# Nanobody mutations against a probable Fe(2+)-trafficking protein

The target is a bacterial protein annotated as a probable Fe(2+)-trafficking protein.

Target sequence: MADTVFCVKTQKEGEKLPRPPFPNELGQRIHDSISQDGWRLWIAHSTMLINEFRIDVSSKQGTEFLLKQCEEFFFGEGSELPPDFKPADASEDGEGS

Starting nanobody, numbered sequentially along the chain: EVQLVESGGGLVQAGGFLRLSCELRGSTSSLGEMAWFRQAPGKEREFVAGMSRKTHYAEFVKGRFTISRDNAKSTVYLQMSSLKPEDTAIYFCARANFPVAWDAEENFAYWGRGTQVTVSS

Predicted starting complex, target first:
């Protein structure tokens, strides 16, 4: 039976994830404080990031980047979508490269 | 856009064999984290097998099914053997945005339409 948790992302009670999504401290923290609804928001957000920035999800660099974005998404400042993910020079980089 | 196309389902007698295929189309990335799920009538969709750098199998199917991949064809396979009537389900191919510790359906962003496997007793 699914337990509930007060989800820090959605700011309301929701069904817990069945187990931690990652076998690390971040995974345990997400399991303790993020609902399935909050997790679905992250899946949608990560899909947007991958498409917008052409992230290679099979690469180590891509995976590590997405894990950092996941931590920022749930536990970073503000409860809103992170508005400004950019490469180091994104302010000038408007074209594909 | 990412598309997953399953094939290889069908009707088979108990004890029989099938090989399911899932082709990844429209991606610039390699296969990455791919999985097979199944959904029997009246049941929730459940994890069957997954593959990235390592293979994972649900407890109930370990030893009977083998997941494999052909990177040149962007295709993942599920070789099913010793099939039982309980294996009757629609089998779905899925792709995750990143690896996770367990393979629950909410971790997967892309899904195929499924292929029917029916095992007669």
């Amino acid at each position: 039976m699914a337990d509930t948790v007060f989800c820090v992302k959605t700011q309301k009670e929701g069904e817990k994830l069945p187990r931690p999504p990652f076998p690390n401290e971040l995974g345990q923290r997400i399991h303790d404080s993020i609902s399935q609804d909050g997790w679905r928001l992250w899946i949608a957000h990560s899909t947007m990031l991958i498409n917008e920035f052409r992230i290679d999800v099979s690469s180590k660099q891509g995976t590590e980047f997405l894990l950092k974005q996941c931590e920022e998404f749930f536990f970073g400042e503000g409860s809103e979508l992170p508005p400004d993910f950019k490469p180091a020079d994104a302010s000038e980089d408007g074209e594909g490269s | 856009e990412v598309q997953l196309v399953e094939s290889g389902g069908g009707l088979v007698q108990a004890g029989g064999f099938l090989r399911l295929s899932c082709e990844l189309r429209g991606s610039t990335s390699s296969l990455g984290e791919m999985a097979w799920f199944r959904q029997a009538p009246g049941k929730e969709r459940e994890f069957v097998a997954g593959m990235s750098r390592k293979t994972h199998y649900a407890e109930f199917v370990k030893g009977r099914f083998t997941i494999s991949r052909d990177n040149a064809k962007s295709t993942v396979y599920l070789q099913m053997s010793s099939l039982k009537p309980e294996d009757t389900a629609i089998y779905f191919c899925a792709r995750a945005n990143f690896p996770v510790a367990w393979d629950a359906e909410e971790n997967f962003a892309y899904w195929g339409r499924g292929t029917q496997v029916t095992v007669s007793s």

All structures and effects on binding described here are computed predictions, presumably reasonable, and none has been measured.

## CDR3 against the target's loop and helices

Once D103N+A104L+E106Q+N107S is introduced into the starting design, the nanobody becomes a tighter predicted binder. The starting design cannot be placed reliably on the target, whereas the mutant has a defined CDR3 interface. N103 lies against target R19 with a backbone hydrogen bond, and L104 covers target P18 and P21. Q106 rests on target L17 and P18, and both Q106 (through a backbone bond) and S107 hydrogen-bond to target W39. Leucine plausibly suits this proline-rich loop, although no mutation is tested alone here. The mutant becomes the template.

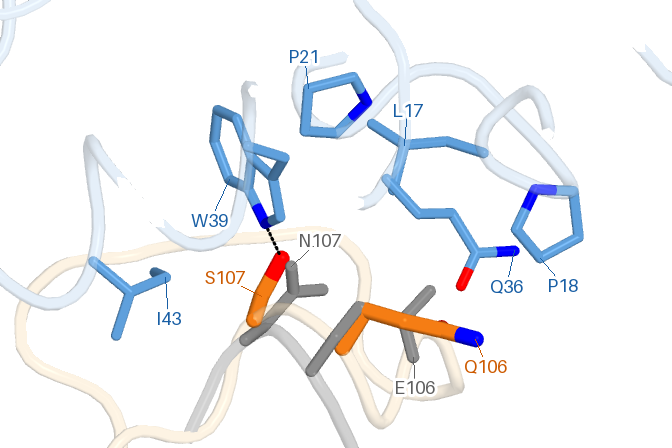
E106Q and N107S near target L17, P18, P21 and W39, with old side chains gray, new ones orange and target residues blue. Only one of the repeated predictions is pictured each time, with dashes for its possible hydrogen bonds; only those that persist from model to model count as bonds in the text.

Under N97T+Q106M, the interface is expected to become much weaker, and no reliable binding mode remains. In the template, N97 hydrogen-bonds to target S46 and T47 and touches I50. The shorter threonine may not reach these hydroxyls, but the loss of the Q106 amide could also contribute.

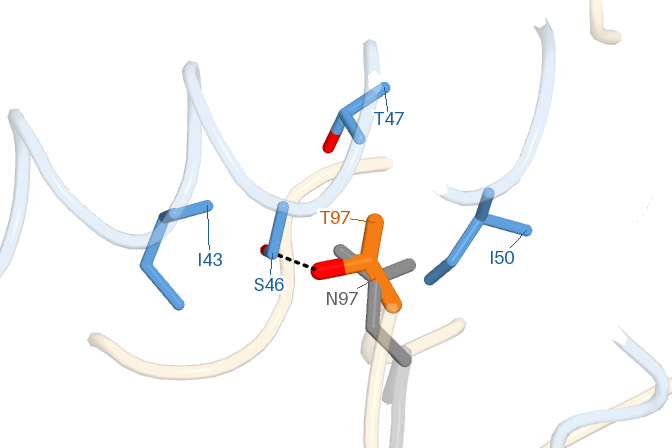
N97T beside target I43, S46, T47 and I50.

The predicted outcome of N103Y+L104Y+Q106I+A109M is a large loss of engagement, with the placement again uncertain. The first three mutations replace binder residues that line the target's L17–P21 loop, while A109 only grazes target I43 and T47. The tyrosines may be too bulky for the loop.

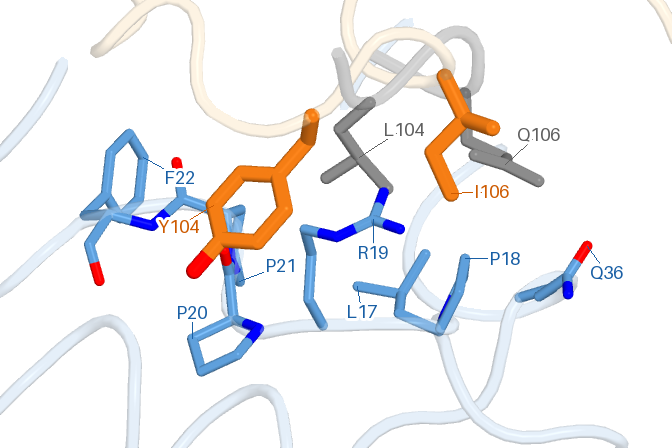
Q106I and L104Y laid onto the template's pose, near target L17–F22 and Q36.

When P99V+S107A is introduced into the template, modelled binding declines sharply and the complex is no longer well defined. P99 had rested on target T63, and S107 had bonded to target W39. Valine lacks proline's backbone constraint and alanine lacks serine's hydroxyl, so either could be responsible.

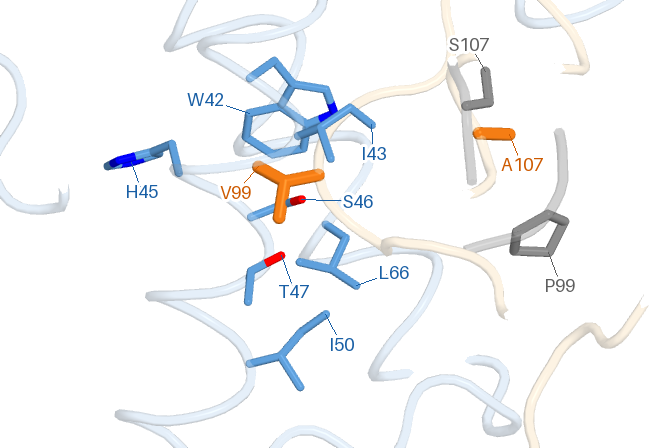
P99V and S107A laid onto the template's pose, with target W42, I43, S46, T47 and L66.

## CDR1, CDR2 and the center of CDR3

With S30G+V100T, the nanobody becomes a much tighter predicted binder. V100 made only marginal contact with target P21 and F22, whereas the similarly sized T100 hydrogen-bonds to the P21 backbone. In CDR1, G30 keeps a hydrogen bond to target S58, now through the backbone. Binder S29 also gains contact with target D56, and binder F98 trades target L66 for I43 and S46. The added hydroxyl is a plausible source of the gain, though it is not isolated. This mutant is the new template.

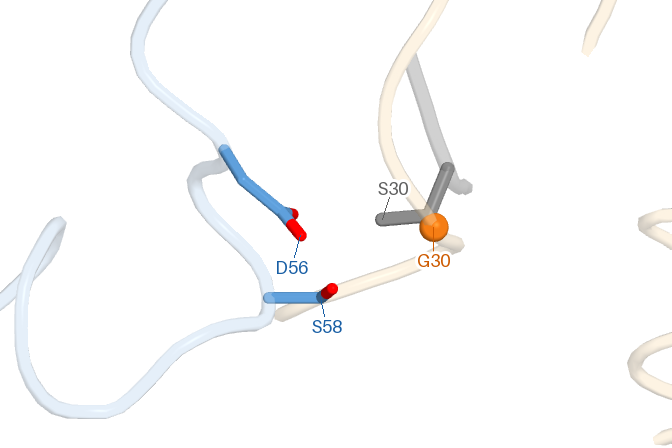
S30G beside target D56 and S58.

Under R95V+N97W+P99L+N103D, the modelled interface becomes much weaker and the binder shifts. W97 touches target T47 and I50 but lacks the hydrogen bonds of N97. L99 loses target T63, V95 gives up a faint contact with target V57, and F98 leaves target W39 and I43. D103 forms a salt bridge with target R19, which appears insufficient to offset these losses.

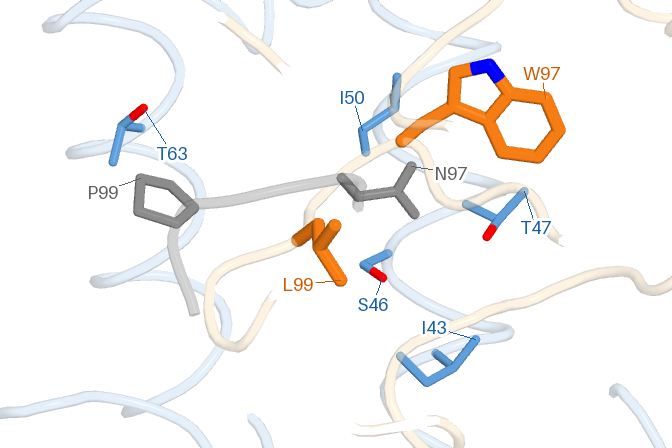
N97W and P99L near target S46, T47, I50 and T63.

For R53S, the predicted outcome is a loss of engagement. Neither side chain at this CDR2 position contacts the target consistently. Binder S29 gains a backbone hydrogen bond to target S58 and F98 loses target S46, but the contacts do not clearly explain the result.

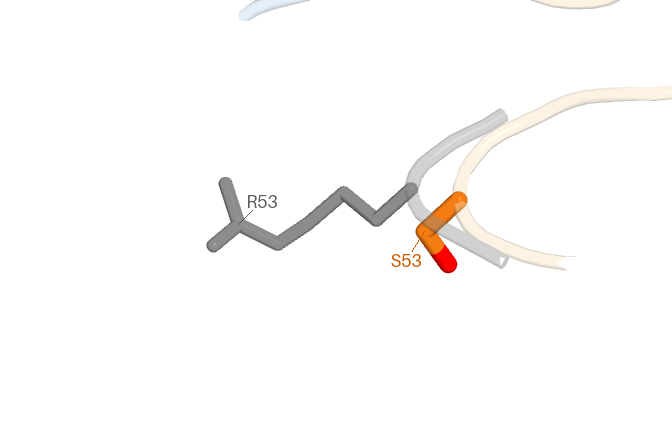
R53S, with no target residue close enough to be drawn.

When L31Y+R95K+P99R+Q106R is introduced, predicted binding falls steeply and no dependable pose emerges. L31 and R95 only brush target S58 and V57, respectively. The arginines replace better-engaged residues, P99 at target T63 and Q106 at target L17, P18 and W39, where long, charged side chains may fit poorly.

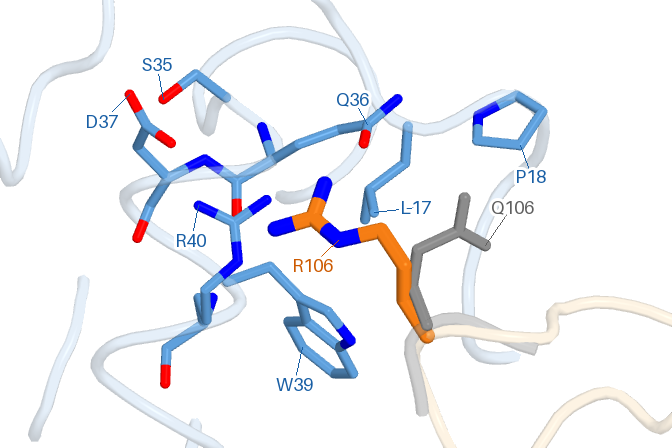
Q106R laid onto the template's pose, near target L17, P18, Q36, W39 and R40.

Once S29D+G32A+F98A+T100S is introduced, the nanobody is expected to bind far more weakly, and its position is unresolved. F98 had occupied a largely hydrophobic patch including target F22, W39, W42 and I43, which alanine cannot fill. D29 could also be repelled by target D56. The parts played by G32A, near target V57 and S58, and by T100S, which keeps a hydroxyl, cannot be separated.

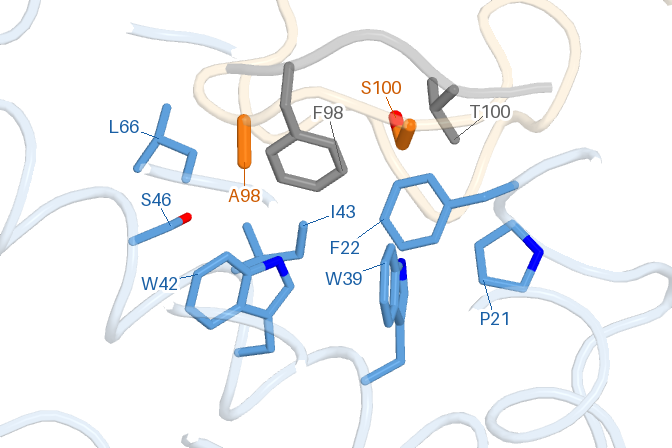
F98A and T100S near target P21, F22, W39, W42 and I43.

Under E33P, the interface is predicted to become stronger. E33 in CDR1 had no lasting target contact, P33 only grazes target V57, and binder F98 loses target S46. Contacts therefore explain little. Proline may stiffen CDR1, or removing a negative charge may help. The mutation is carried into the template.

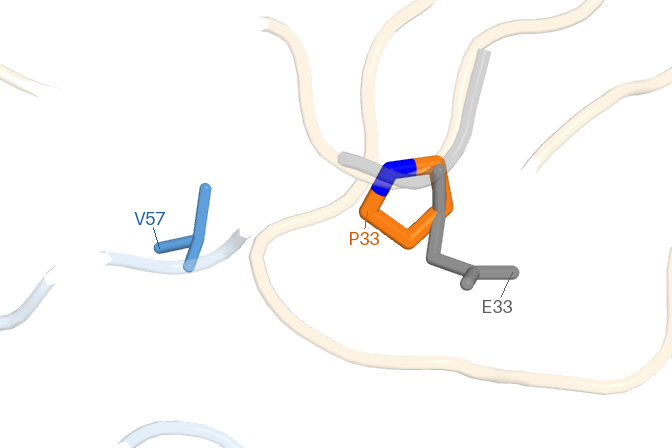
E33P beside target V57.

## The polar rim and the aromatic patch

The computed outcome of G30S+R53S+N103D+Q106E is essentially no change in engagement, and the template is retained. S30 hydrogen-bonds to target D56 and S58, and D103 adds a salt bridge with target R19. Meanwhile, E106 loses target Q36 and the bond to W39, L104 loses target R19, and S53 gives up a faint contact with target K60. Gains and losses may cancel. The tolerance of serine at position 30 hints that V100T mattered more than S30G earlier.

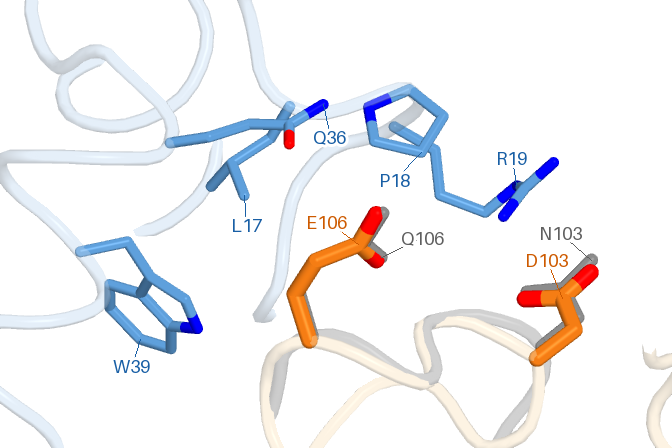
Q106E and N103D near target L17, P18, R19, Q36 and W39.

When F98L+P99K+Q106Y+Y110T is introduced, modelled binding declines greatly, leaving no trustworthy pose. Leucine offers less surface than F98 to target F22, W39 and W42. The mutant also replaces P99 at target T63, Q106 at target L17 and P18, and Y110 at the edge of target T47, so the cause is ambiguous.

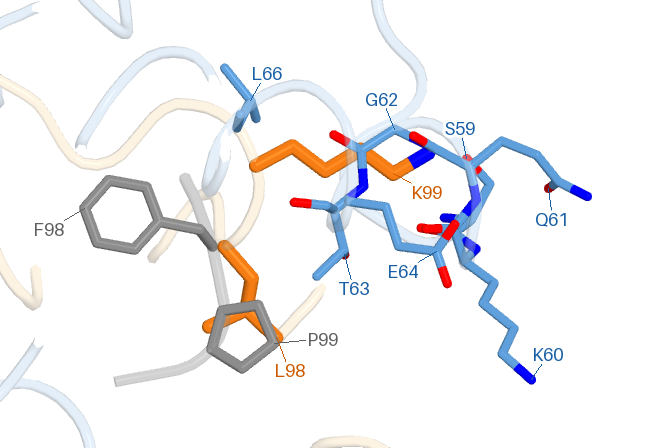
F98L and P99K laid onto the template's pose, near target K60, T63, E64 and L66.

With G30S+G32E+F98K+P99R, the nanobody becomes a far weaker predicted binder and cannot be placed with confidence. Both glycines had lain lightly against target V57 and S58. Lysine would bring a charge into the hydrophobic site of F98, a likely penalty, and the neighboring proline is removed as well.

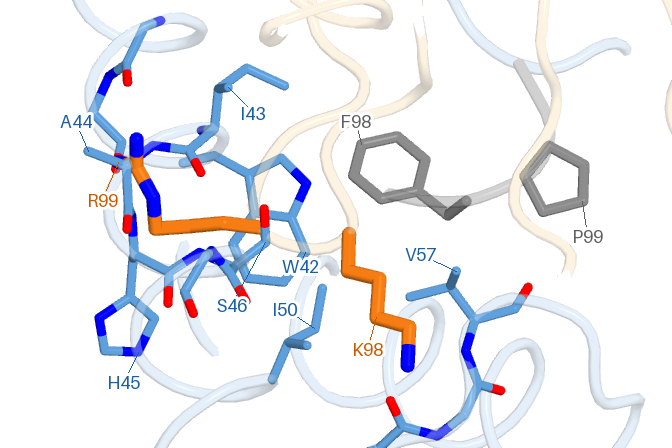
F98K and P99R laid onto the template's pose, near target W42, I43, S46, T47 and I50.

Under N103F, the interface is expected to become much weaker. F103 still touches target R19 but makes neither of the hydrogen bonds of N103. Binder L104 also loses target L17 and R19, and Q106 loses target Q36. The ring's bulk may be disturbing how this stretch of CDR3 sits.

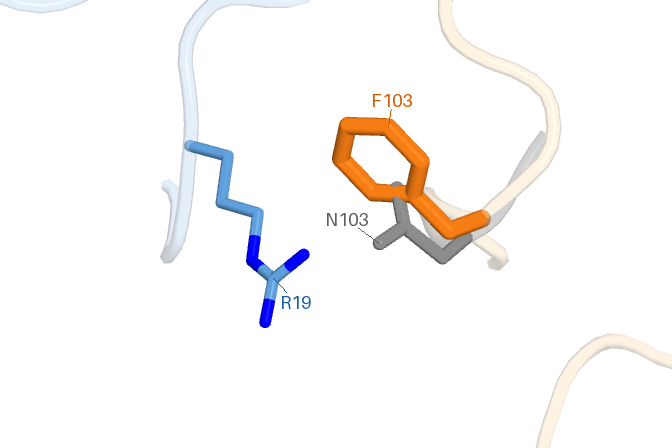
N103F beside target R19.

The predicted outcome of L31F+R95K+F98Y+Y110K is a large loss, with no settled binding mode. L31, R95 and Y110 have little or no target contact in the template, while F98 is central. Its hydrophobic site may not accommodate a tyrosine hydroxyl, although the other mutations could alter loop shape.

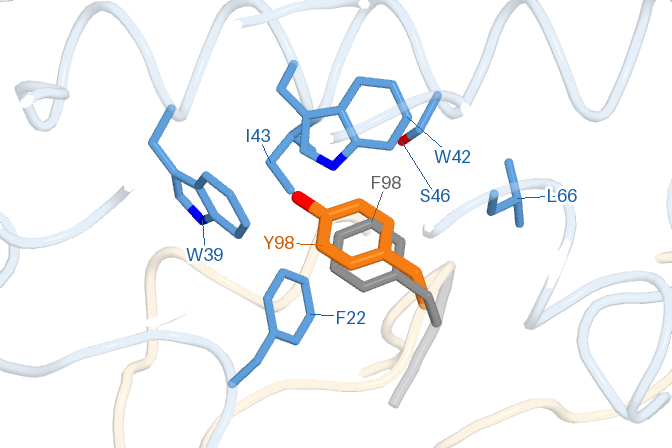
F98Y laid onto the template's pose, among target F22, W39, W42, I43, S46 and L66.

## Around target R19 and W39

When S107N restores the starting residue, predicted binding declines sharply. N107 still hydrogen-bonds to target W39, but binder F98 moves from target W39 and I43 toward L66, and S29 loses target D56. Serine's small size therefore seems to matter, perhaps by letting F98 seat properly.

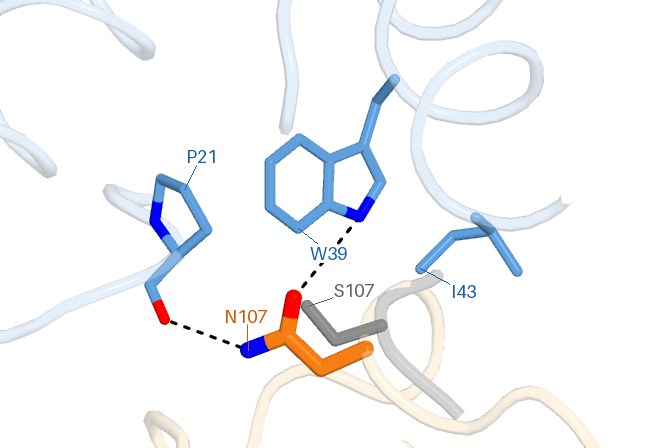
S107N near target P21, W39 and I43.

Once L104G+S107F is introduced, the modelled binder becomes much weaker. L104 had covered target L17, P18, R19 and P21, whereas glycine only skims R19. F107 takes over much of this surface and touches target W39, but without the hydrogen bond. T100 loses its bond to target P21 and F98 loses target I43, again consistent with crowding at position 107.

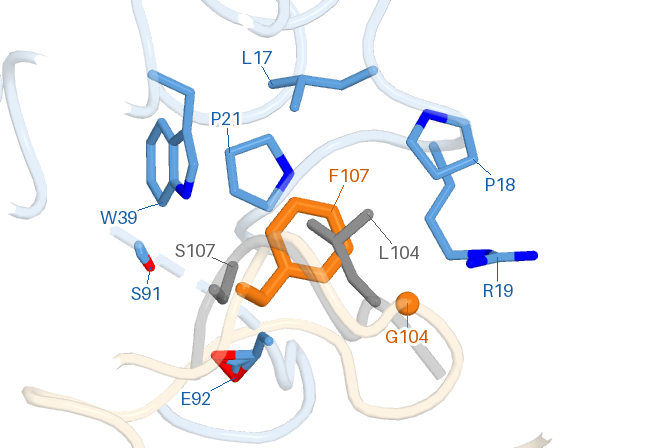
S107F and L104G near target L17, P18, R19, P21 and W39.

Under N103A, the predicted interface is neither appreciably stronger nor weaker, and the template stays. A103 keeps contact with target R19 without the hydrogen bonds. Those bonds thus appear dispensable, which points to bulk as the problem with F103.

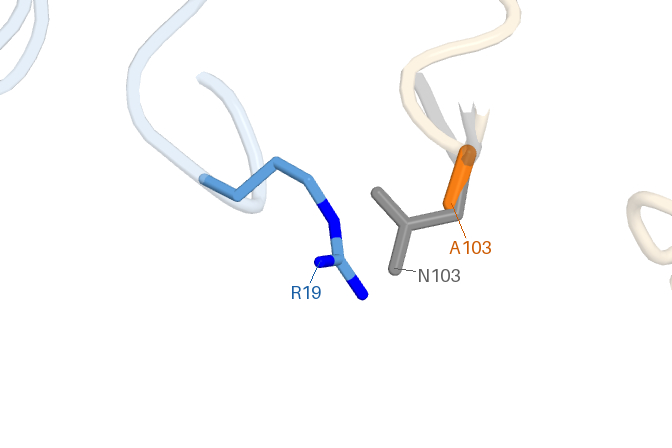
N103A beside target R19.

## What the target wants from a binder

The best design carries S30G+E33P+V100T+D103N+A104L+E106Q+N107S. It has a confidently modelled interface and is predicted to bind far better than the starting nanobody.

Final sequence: EVQLVESGGGLVQAGGFLRLSCELRGSTSGLGPMAWFRQAPGKEREFVAGMSRKTHYAEFVKGRFTISRDNAKSTVYLQMSSLKPEDTAIYFCARANFPTAWNLEQSFAYWGRGTQVTVSS

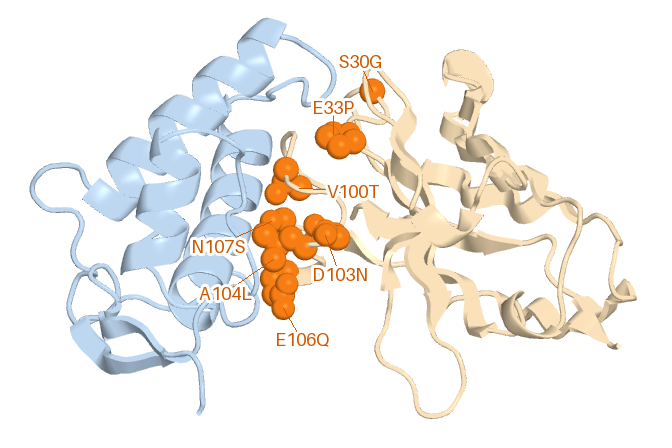
The final complex, with the target pale blue, the binder pale orange and side chains that differ from the start as orange spheres.

The predictions favor an interface carried by CDR3. Binder F98 supplies a nonpolar ring for target F22, W39, W42 and I43. Beside it, N97 offers an amide to target S46 and T47, and P99 rests on target T63. These three were only changed in combinations, all predicted to bind far worse, so their individual importance is inferred.

Along the target's proline-rich loop, the predictions favor a hydroxyl at binder position 100 and the A101 backbone to bond with P21, and a leucine at 104 to cover L17, P18, R19 and P21. Q106 reaches target L17, P18, Q36 and W39, although glutamate is tolerated in one combination. Position 107 appears to need the small, polar serine against target W39. Position 103 accepts asparagine, alanine or, in combination, aspartate. Outside CDR3, S29 touches target D56, and P33 and R53 are favored despite minimal contact.

The predictions argue against a bulky ring at 103, anything larger than serine at 107, and probably charge or lost hydrophobic surface at 98. A new salt bridge or extra contact does not appear to pay if F98 is pulled away from target W39 and I43.